# Editing a nanobody against a hemerythrin-like protein

The target is a hemerythrin-like metal-binding domain protein from Amphritea. The site is a helical surface where aromatic side chains lie among charged and polar ones.

Target sequence: MQHLNHADIDCDHQHFADITTRLKTSDTDQFKRLFSELLSHTETHFKREEQFIEQYDYPGKSEHCGEHNRLLTELRQFNQRVQQGRLTMARAYINDRVDEWLHQHITNMDAALVKHIESHS

Starting nanobody: QVQLVESGGGLVQPGGSLRLSCVDSRSISSLSIMNWYRQAPGKERELVAALPPITGGVYADSVKGRFTISRDNAKNTVYLQMRDLKPEDTAVYYCNLIPADDLNYQPWGQGTQVTVSS

The predicted pose of the binder on its target:
């Protein structure tokens, strides 16, 4: 996983990856708990990034915040299924899609944000 | 009201292909997970494919590698491309939306019958 040399953002990305790794080997009760933790962590992480976006007047705000909203909407819909005991497609989502999304988001969006922060601090 | 209309089913030999369509007569929400379900006689309805808005399609193990879910926003249509069809894929196929806060909100349509027989 790419590190951006921003302690808080890199820590949040590592925590996201740690939760998704644990989700891949979890039983039903653990999966329900961990998926809810993933959603909550993602909400907190995105709020932190959006605070930096505002603080540093980041010109990519609209696109970056839009991506955050779209992913949170996906996670909430899957979490709703998971909490009702419907795990099969959420397991496929975690196993097959989420790591790729995280890598692309870090590379394409978060890296540019961190570079902007460094240039203006 | 949202009304989803399934089509494209039919009778096909094992190993064959079909492309199912799901048309939303008003519009398909770009933020909804779009889904294909199937129900074989005497079995529970099962979710076989889901299309999240940004991360890409996900599939039940029984169809992974053979089925592909996709979206054409210009036509307000979600597709299920089925390849290498097997007798166990015989079922009525349904599409449905999952709103963010109500998984039972959307009424089921009539579905489209897929029959795989030699």
């Amino acid at each position: 996983m790419q590190h951006l040399n921003h302690a808080d953002i890199d820590c949040d990305h590592q925590h996201f990856a740690d939760i998704t790794t644990r989700l891949k080997t979890s039983d039903t009760d653990q999966f329900k708990r961990l998926f809810s933790e993933l959603l909550s962590h993602t909400e907190t992480h995105f709020k932190r990034e959006e605070q930096f976006i505002e603080q540093y007047d980041y010109p990519g705000k609209s696109e970056h915040c839009g991506e955050h909203n779209r992913l949170l909407t996906e996670l909430r819909q899957f979490n709703q299924r998971v909490q009702q005991g419907r795990l099969t497609m959420a397991r496929a989502y975690i196993n097959d899609r989420v790591d790729e999304w995280l890598h692309q988001h870090i590379t394409n969006m978060d890296a540019a944000l961190v570079k902007h922060i460094e240039s203006h601090s | 009201q949202v009304q989803l209309v399934e089509s494209g089913g039919g009778l096909v030999q094992p190993g064959g292909s079909l492309r199912l369509s799901c048309v939303d007569s008003r519009s398909i929400s770009s933020l909804s997970i779009m889904n294909w379900y199937r129900q074989a006689p005497g079995k529970e309805r099962e979710l076989v494919a889901a299309l999240p808005p940004i991360t890409g399609g996900v599939y039940a193990d029984s169809v992974k590698g053979r089925f592909t879910i996709s979206r054409d926003n210009a036509k307000n249509t979600v597709y299920l491309q089925m390849r290498d069809l097997k007798p166990e894929d015989t079922a009525v196929y349904y599409c449905n939306l999952i709103p963010a806060d109500d998984l039972n909100y959307q009424p089921w349509g009539q579905g489209t019958q897929v029959t795989v027989s030699s």

Every structure and binding outcome here is computed rather than measured. Numbering is sequential along each chain, not by an antibody scheme. Edits are always in the binder, whose binding loops are CDR1, CDR2 and CDR3. Each mutant is built from and compared with the incumbent, the best design so far.

## 1. Ile33→Met + Pro99→Ser + Ala100→Gly + Asp102→Asn

In CDR1, Ile33 rests against target Gln77 and Phe78. In CDR3, Pro99 and Ala100 graze target Gln77 and Gln80, while Asp102 has no lasting partner. Predicted binding goes up, making this the incumbent. Met33 loses a backbone hydrogen bond to target Gln77 but also reaches Glu74. Its flexibility may help, though no edit can be credited alone.

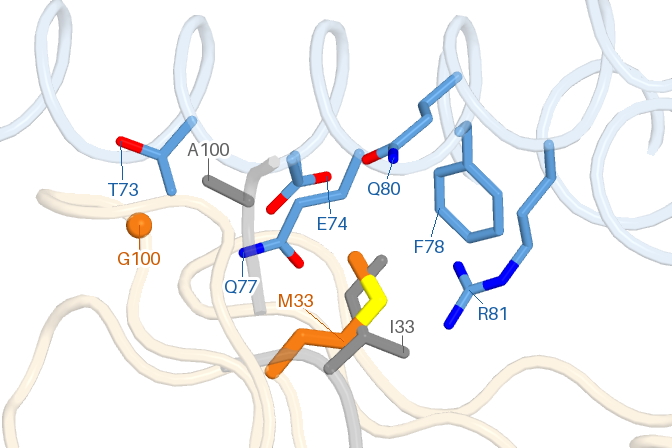
Ile33→Met and Ala100→Gly near target Glu74, Gln77 and Phe78, with old side chains gray, new ones orange and target residues blue. Only one of the repeated predictions is pictured each time, with dashes for its possible hydrogen bonds; the text goes by what most predictions agree on, which may be fewer bonds.

## 2. Pro52→Leu + Tyr59→His + Ile98→Tyr + Leu103→Val

In CDR2, Pro52 touches target Glu74 and Phe78, and Tyr59 skims Met89 and Ala92. In CDR3, Ile98 and Leu103 meet target Gln77. Modelled binding comes out far weaker than the incumbent's. Tyr98 gains a hydrogen bond to target Gln80, but Val103 loses contact and binder Asn35 releases target Arg81. Losing proline's rigidity may also hurt.

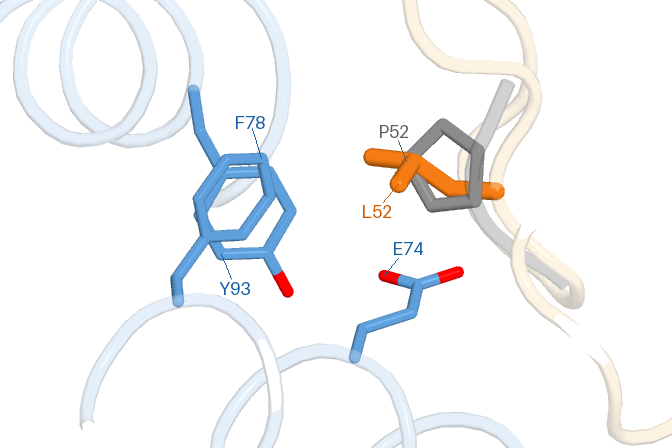
Pro52→Leu beside target Glu74, Phe78 and Tyr93.

## 3. Ala50→Pro + Thr55→Ile + Gly56→Arg + Gly57→Phe

Within CDR2, Thr55 hydrogen-bonds to target Glu74 and Gly57 to target Arg97, while Ala50 and Gly56 make only glancing contact. The predicted verdict is severe impairment. No reliable binding arrangement emerges, so contacts cannot explain it, but added bulk and a lost hydroxyl are plausible causes.

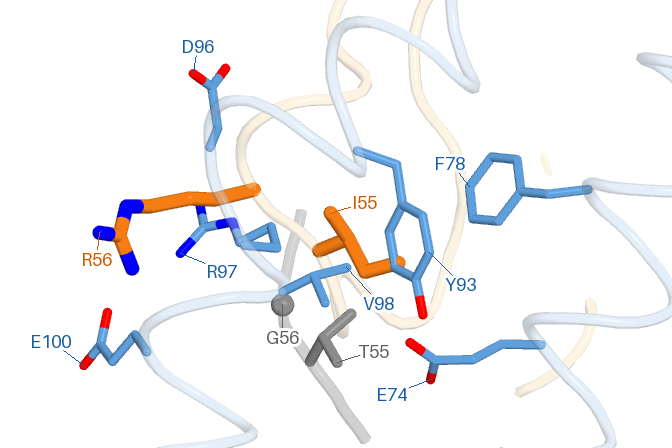
Thr55→Ile and Gly56→Arg laid onto the earlier pose, near target Glu74, Tyr93 and Arg97.

## 4. Ile28→Leu

Ile28 in CDR1 has no regular target partner. The edit seems to leave predicted affinity intact, and the incumbent stays. Leucine also remains off the interface, which probably explains the indifference.

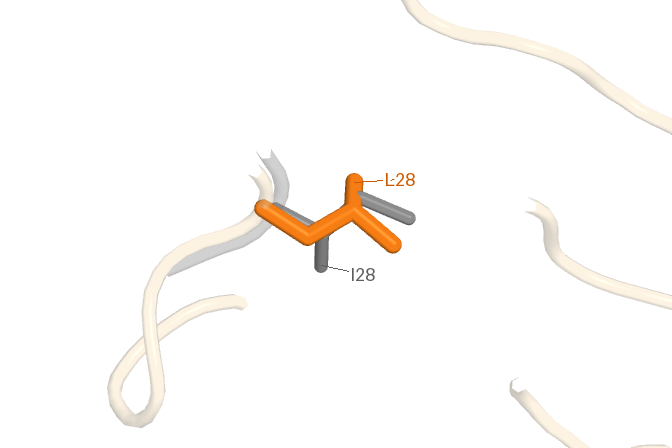
Ile28→Leu, with no target residue close enough to draw.

## 5. Ile54→Leu

Ile54 in CDR2 nestles among target Glu67, Arg70, Leu71, Glu74 and Trp101. With leucine, the binder is expected to bind more tightly, and it becomes the incumbent. Leu54 keeps the backbone hydrogen bond to target Glu74 and packs against the other four. No new contact explains the gain, but branching farther from the backbone may fit better.

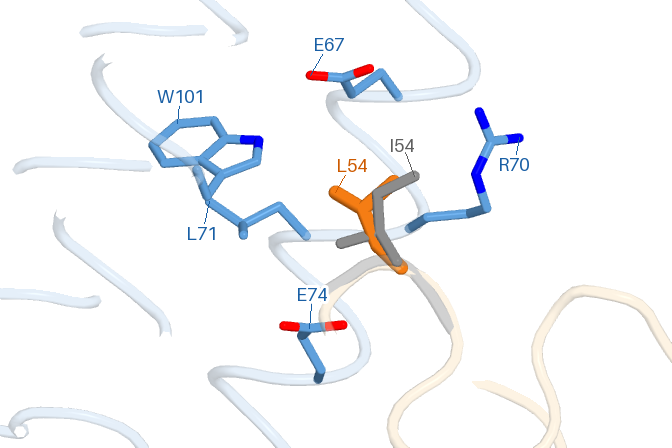
Ile54→Leu among target Glu67, Arg70, Leu71 and Trp101.

## 6. Leu54→Ile + Ser99→Pro + Asp101→Glu + Asn102→Asp

Leu54 occupies that same patch. In CDR3, Ser99 and Asp101 only brush the target, and Asn102 stays clear. Predicted binding goes down, although binder Glu101 gains a salt bridge to target Arg76. Reversing the previous edit is a likely contributor.

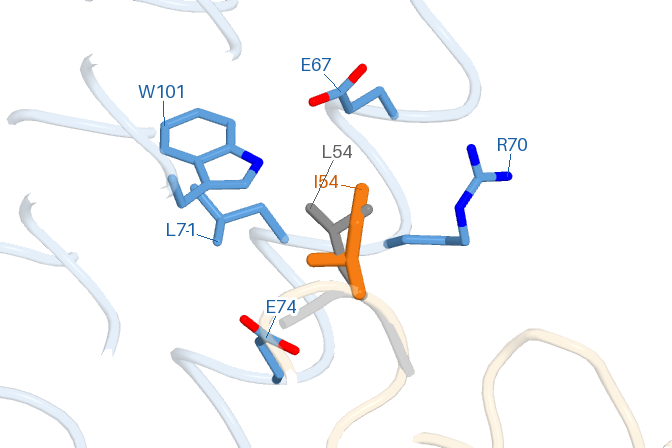
Leu54→Ile near target Leu71, Glu74 and Trp101.

## 7. Thr55→Gly

Thr55 hydrogen-bonds to target Glu74 and leans on Tyr93 and Trp101. Computed binding comes out weaker than the incumbent's. Gly55 gives up these contacts for a backbone bond to target Arg97, which binder Gly57 loses. Threonine probably suits this spot by offering a hydroxyl to the acid and a methyl to the rings.

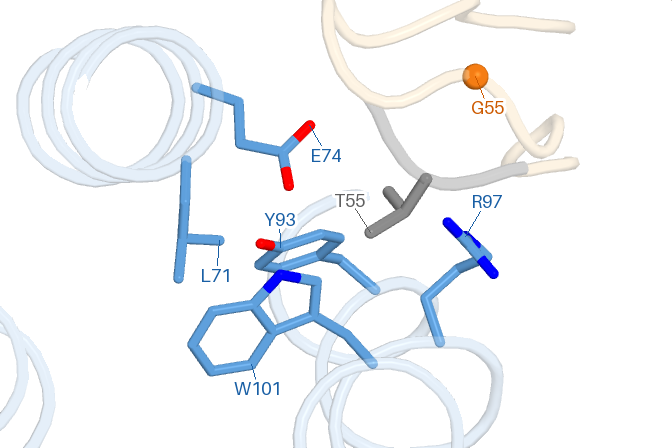
Thr55→Gly beside target Glu74, Tyr93, Arg97 and Trp101.

## 8. Leu54→Val

Leu54 spans the patch from target Glu67 to Trp101. If valine is introduced, the forecast is impaired binding. Val54 holds target Arg70 and Leu71 but misses Glu67 and Trp101, suggesting it is too short.

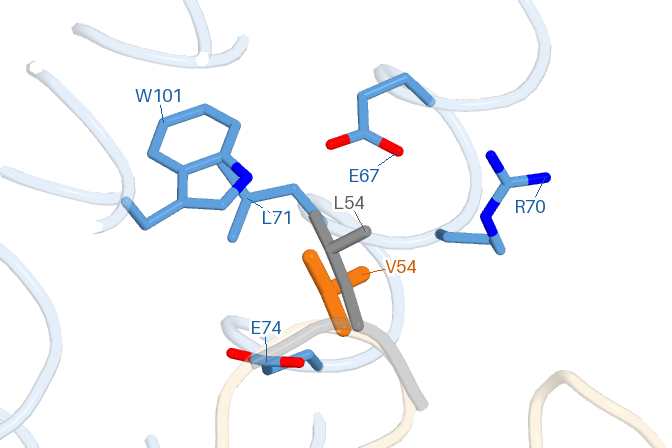
Leu54→Val among target Glu67, Arg70, Leu71 and Trp101.

## 9. Leu54→Tyr

The same leucine, lying against target Leu71 and Trp101, now becomes aromatic. This seems to diminish modelled affinity. Tyr54 hydrogen-bonds to target Glu67 but loses Trp101, so the polar bond apparently cannot replace leucine's fit.

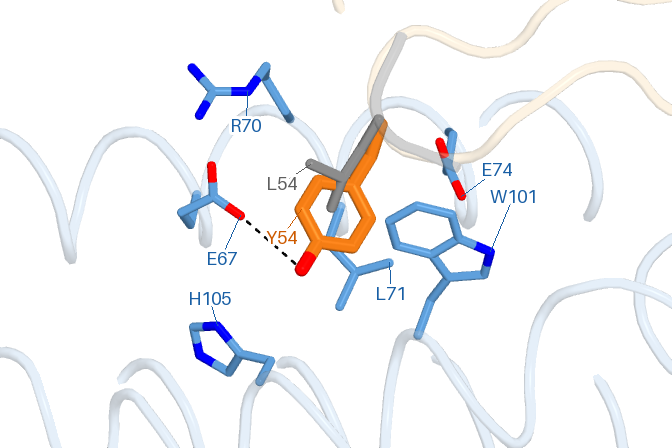
Leu54→Tyr near target Glu67, Leu71 and Trp101.

## 10. Ser30→Gly + Pro52→Ile + Gly57→Phe + Tyr59→Ile

Pro52 meets target Glu74 and Phe78, Gly57 bonds to target Arg97, and Ser30 and Tyr59 make little or no contact. This mutant is expected to bind far less tightly and cannot be placed with confidence. It shares Gly57→Phe with mutant 3, which makes that edit a suspect without isolating it.

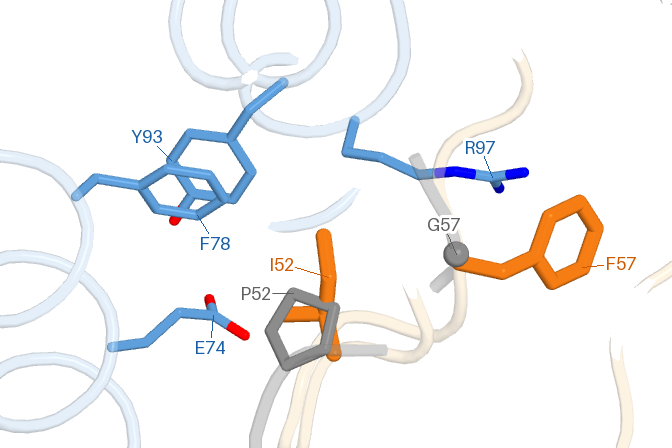
Pro52→Ile and Gly57→Phe with target Glu74, Phe78, Tyr93 and Arg97.

## 11. Leu31→Val

Leu31 in CDR1 lies against target Arg70. Predicted binding stays put, and the edit is not kept. Val31 has no stable contact, but binder Ser32 bonds to target Gln77 and binder Pro53 reaches target Arg70, perhaps compensating.

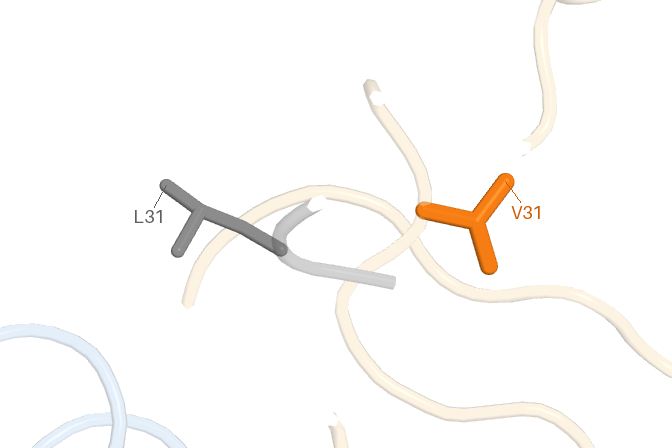
Leu31→Val, with the old binder laid onto the new pose and no target residue near enough to draw.

## 12. Ser99→Thr

Ser99 in CDR3 grazes target Gln77. Computed binding comes out about equal to the incumbent's, so serine stays. Threonine makes the same faint contact, and its extra methyl apparently adds little.

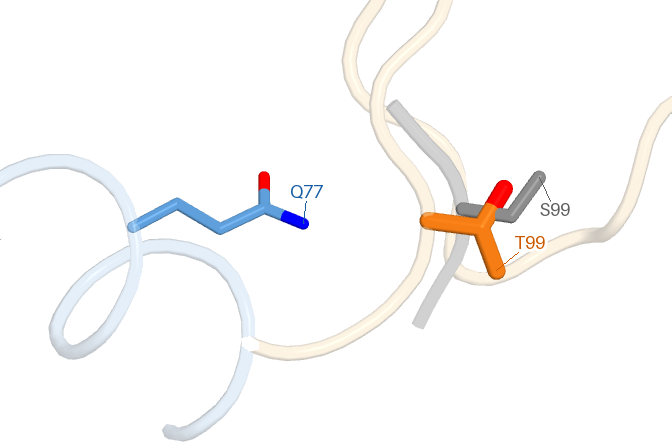
Ser99→Thr beside target Gln77.

## 13. Gly56→Trp

Gly56 in CDR2 only brushes target Arg97. With tryptophan, the predicted verdict is severe impairment, and no dependable pose remains. The loop may need glycine's backbone freedom or lack room for a large ring system.

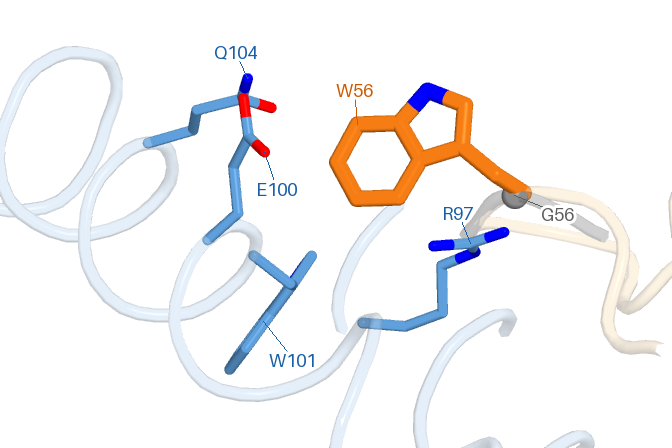
Gly56→Trp with target Arg97, Glu100 and Trp101.

## 14. Leu31→Ser + Pro53→Asn + Ile98→Leu + Leu103→Asp

Leu31, Pro53 and Leu103 touch target Arg70, Glu74 and Gln80, respectively, while Ile98 skims target Gln77 and Arg81. Together the edits seem to diminish predicted affinity. Asn53 makes a backbone bond to target Glu74 and Leu98 meets target Gln77, but Ser31 and Asp103 lose the leucines' packing, which may outweigh those gains.

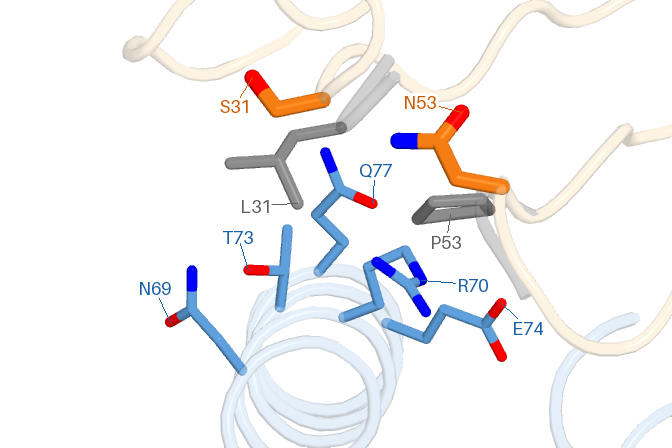
Leu31→Ser and Pro53→Asn near target Arg70, Thr73, Glu74 and Gln77.

## 15. Ser30→Asn

Ser30 in CDR1 makes no persistent contact. With asparagine, the binder is expected to bind about as tightly, and the incumbent stands. Asn30 reaches target Arg70, but this peripheral contact appears to be worth little.

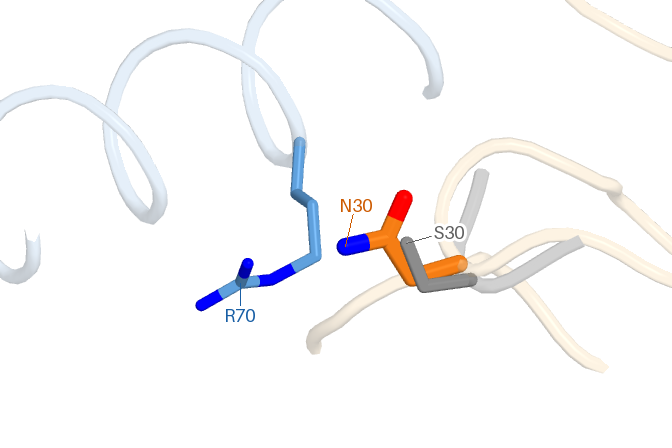
Ser30→Asn beside target Arg70.

## 16. Met33→Tyr

Met33 sits against target Gln77 and Phe78. Predicted binding drops sharply. There is no trustworthy pose to inspect, but a rigid ring may crowd a space that accepts methionine or isoleucine.

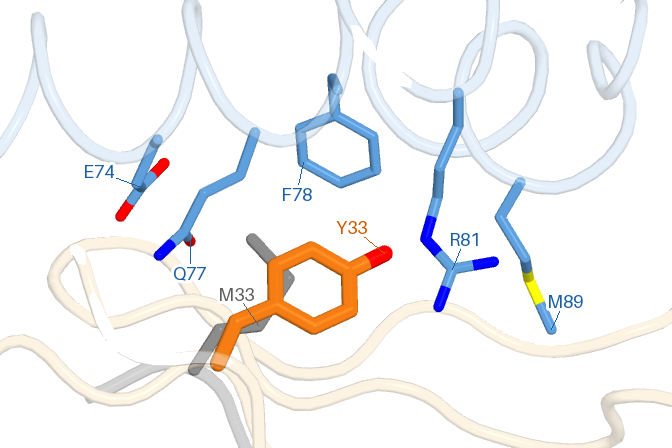
Met33→Tyr with target Gln77, Phe78 and Arg81.

## 17. Met34→Val + Leu54→Ile + Gly57→Ala + Gly100→Ala

Met34 is off the interface, and Leu54 fills its usual patch. Gly57 and Gly100 make backbone bonds to target Arg97 and Gln77, respectively. Modelled binding comes out weaker than the incumbent's. Ala57 keeps its bond, whereas Ala100 does not. That loss and the return to isoleucine may both contribute.

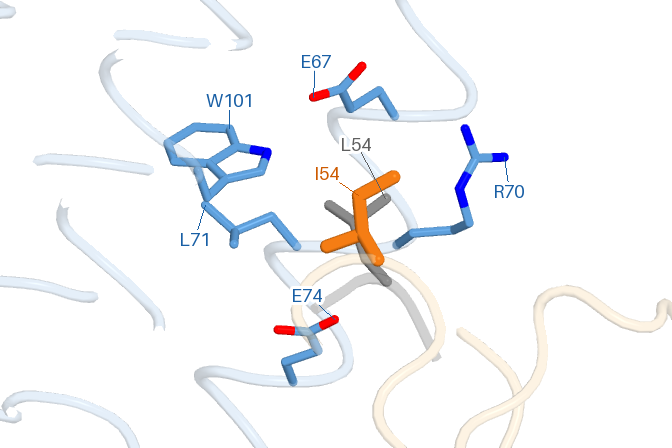
Leu54→Ile among target Glu67, Leu71 and Trp101.

## 18. Ile98→Gln

Ile98 in CDR3 scarcely reaches target Gln77 and Arg81. If glutamine is introduced, the predicted verdict is improvement, giving a new incumbent. Gln98 packs against target Gln77, makes a backbone bond to it and hydrogen-bonds to Gln80. Binder Ser99 and Tyr105 gain bonds to target Gln77 and Arg81, respectively. An amide probably suits this polar stretch and helps settle the loop.

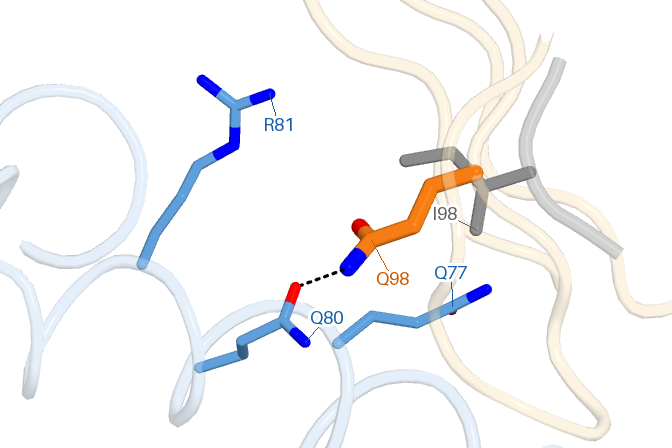
Ile98→Gln beside target Gln77, Gln80 and Arg81.

## 19. Leu31→Ser

Leu31 now touches target Arg70 and Thr73 and makes a backbone bond to Gln77. With serine, the binder is expected to bind less tightly. The bond survives, but the packing goes, as does binder Ser99's bond to target Gln77. Since valine is tolerated in an earlier incumbent without such packing, nonpolar character may matter more than any one contact.

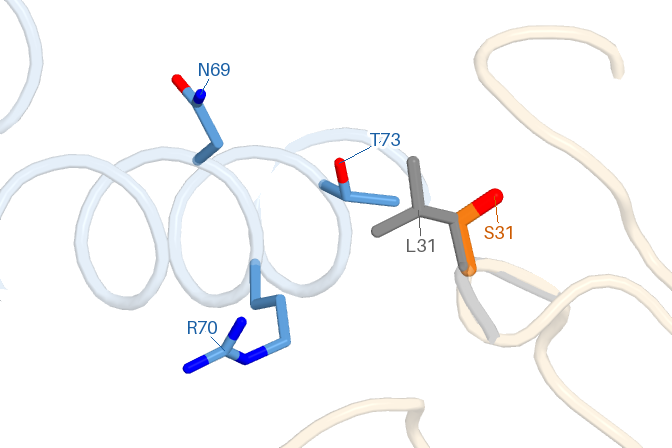
Leu31→Ser near target Asn69, Arg70 and Thr73.

## What this target wants

The best design is mutant 18, predicted to bind far better than the start. It carries Ile33→Met + Ile54→Leu + Ile98→Gln + Pro99→Ser + Ala100→Gly + Asp102→Asn.

Final sequence: QVQLVESGGGLVQPGGSLRLSCVDSRSISSLSMMNWYRQAPGKERELVAALPPLTGGVYADSVKGRFTISRDNAKNTVYLQMRDLKPEDTAVYYCNLQSGDNLNYQPWGQGTQVTVSS

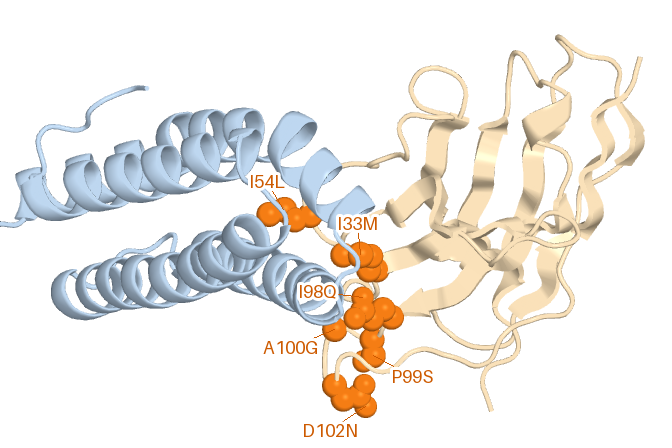
The final complex, with the target pale blue, the binder pale orange and side chains that differ from the start as orange spheres.

The predictions favor a closely fitted CDR2. Leucine at 54 does better than isoleucine, valine or tyrosine against target Leu71 and Trp101, and threonine at 55 serves both target Glu74 and the nearby aromatics. Binder Val58 and Leu47 cover target Met89, and binder Lys64 pairs with target Asp96, though no mutant tests these three.

In CDR1, they favor a nonpolar residue at 31 and a flexible one such as methionine at 33, against target Phe78. In CDR3, they favor glutamine at 98 for target Gln77 and Gln80, with binder Leu103 packing alongside.

They argue against large aromatics at binder positions 33 and 56. Less certainly, because the edits come in groups, they also disfavor phenylalanine at 57 and replacing Pro52 or Leu103. An added hydrogen bond or salt bridge is no guarantee of better predicted binding when the existing fit is disturbed.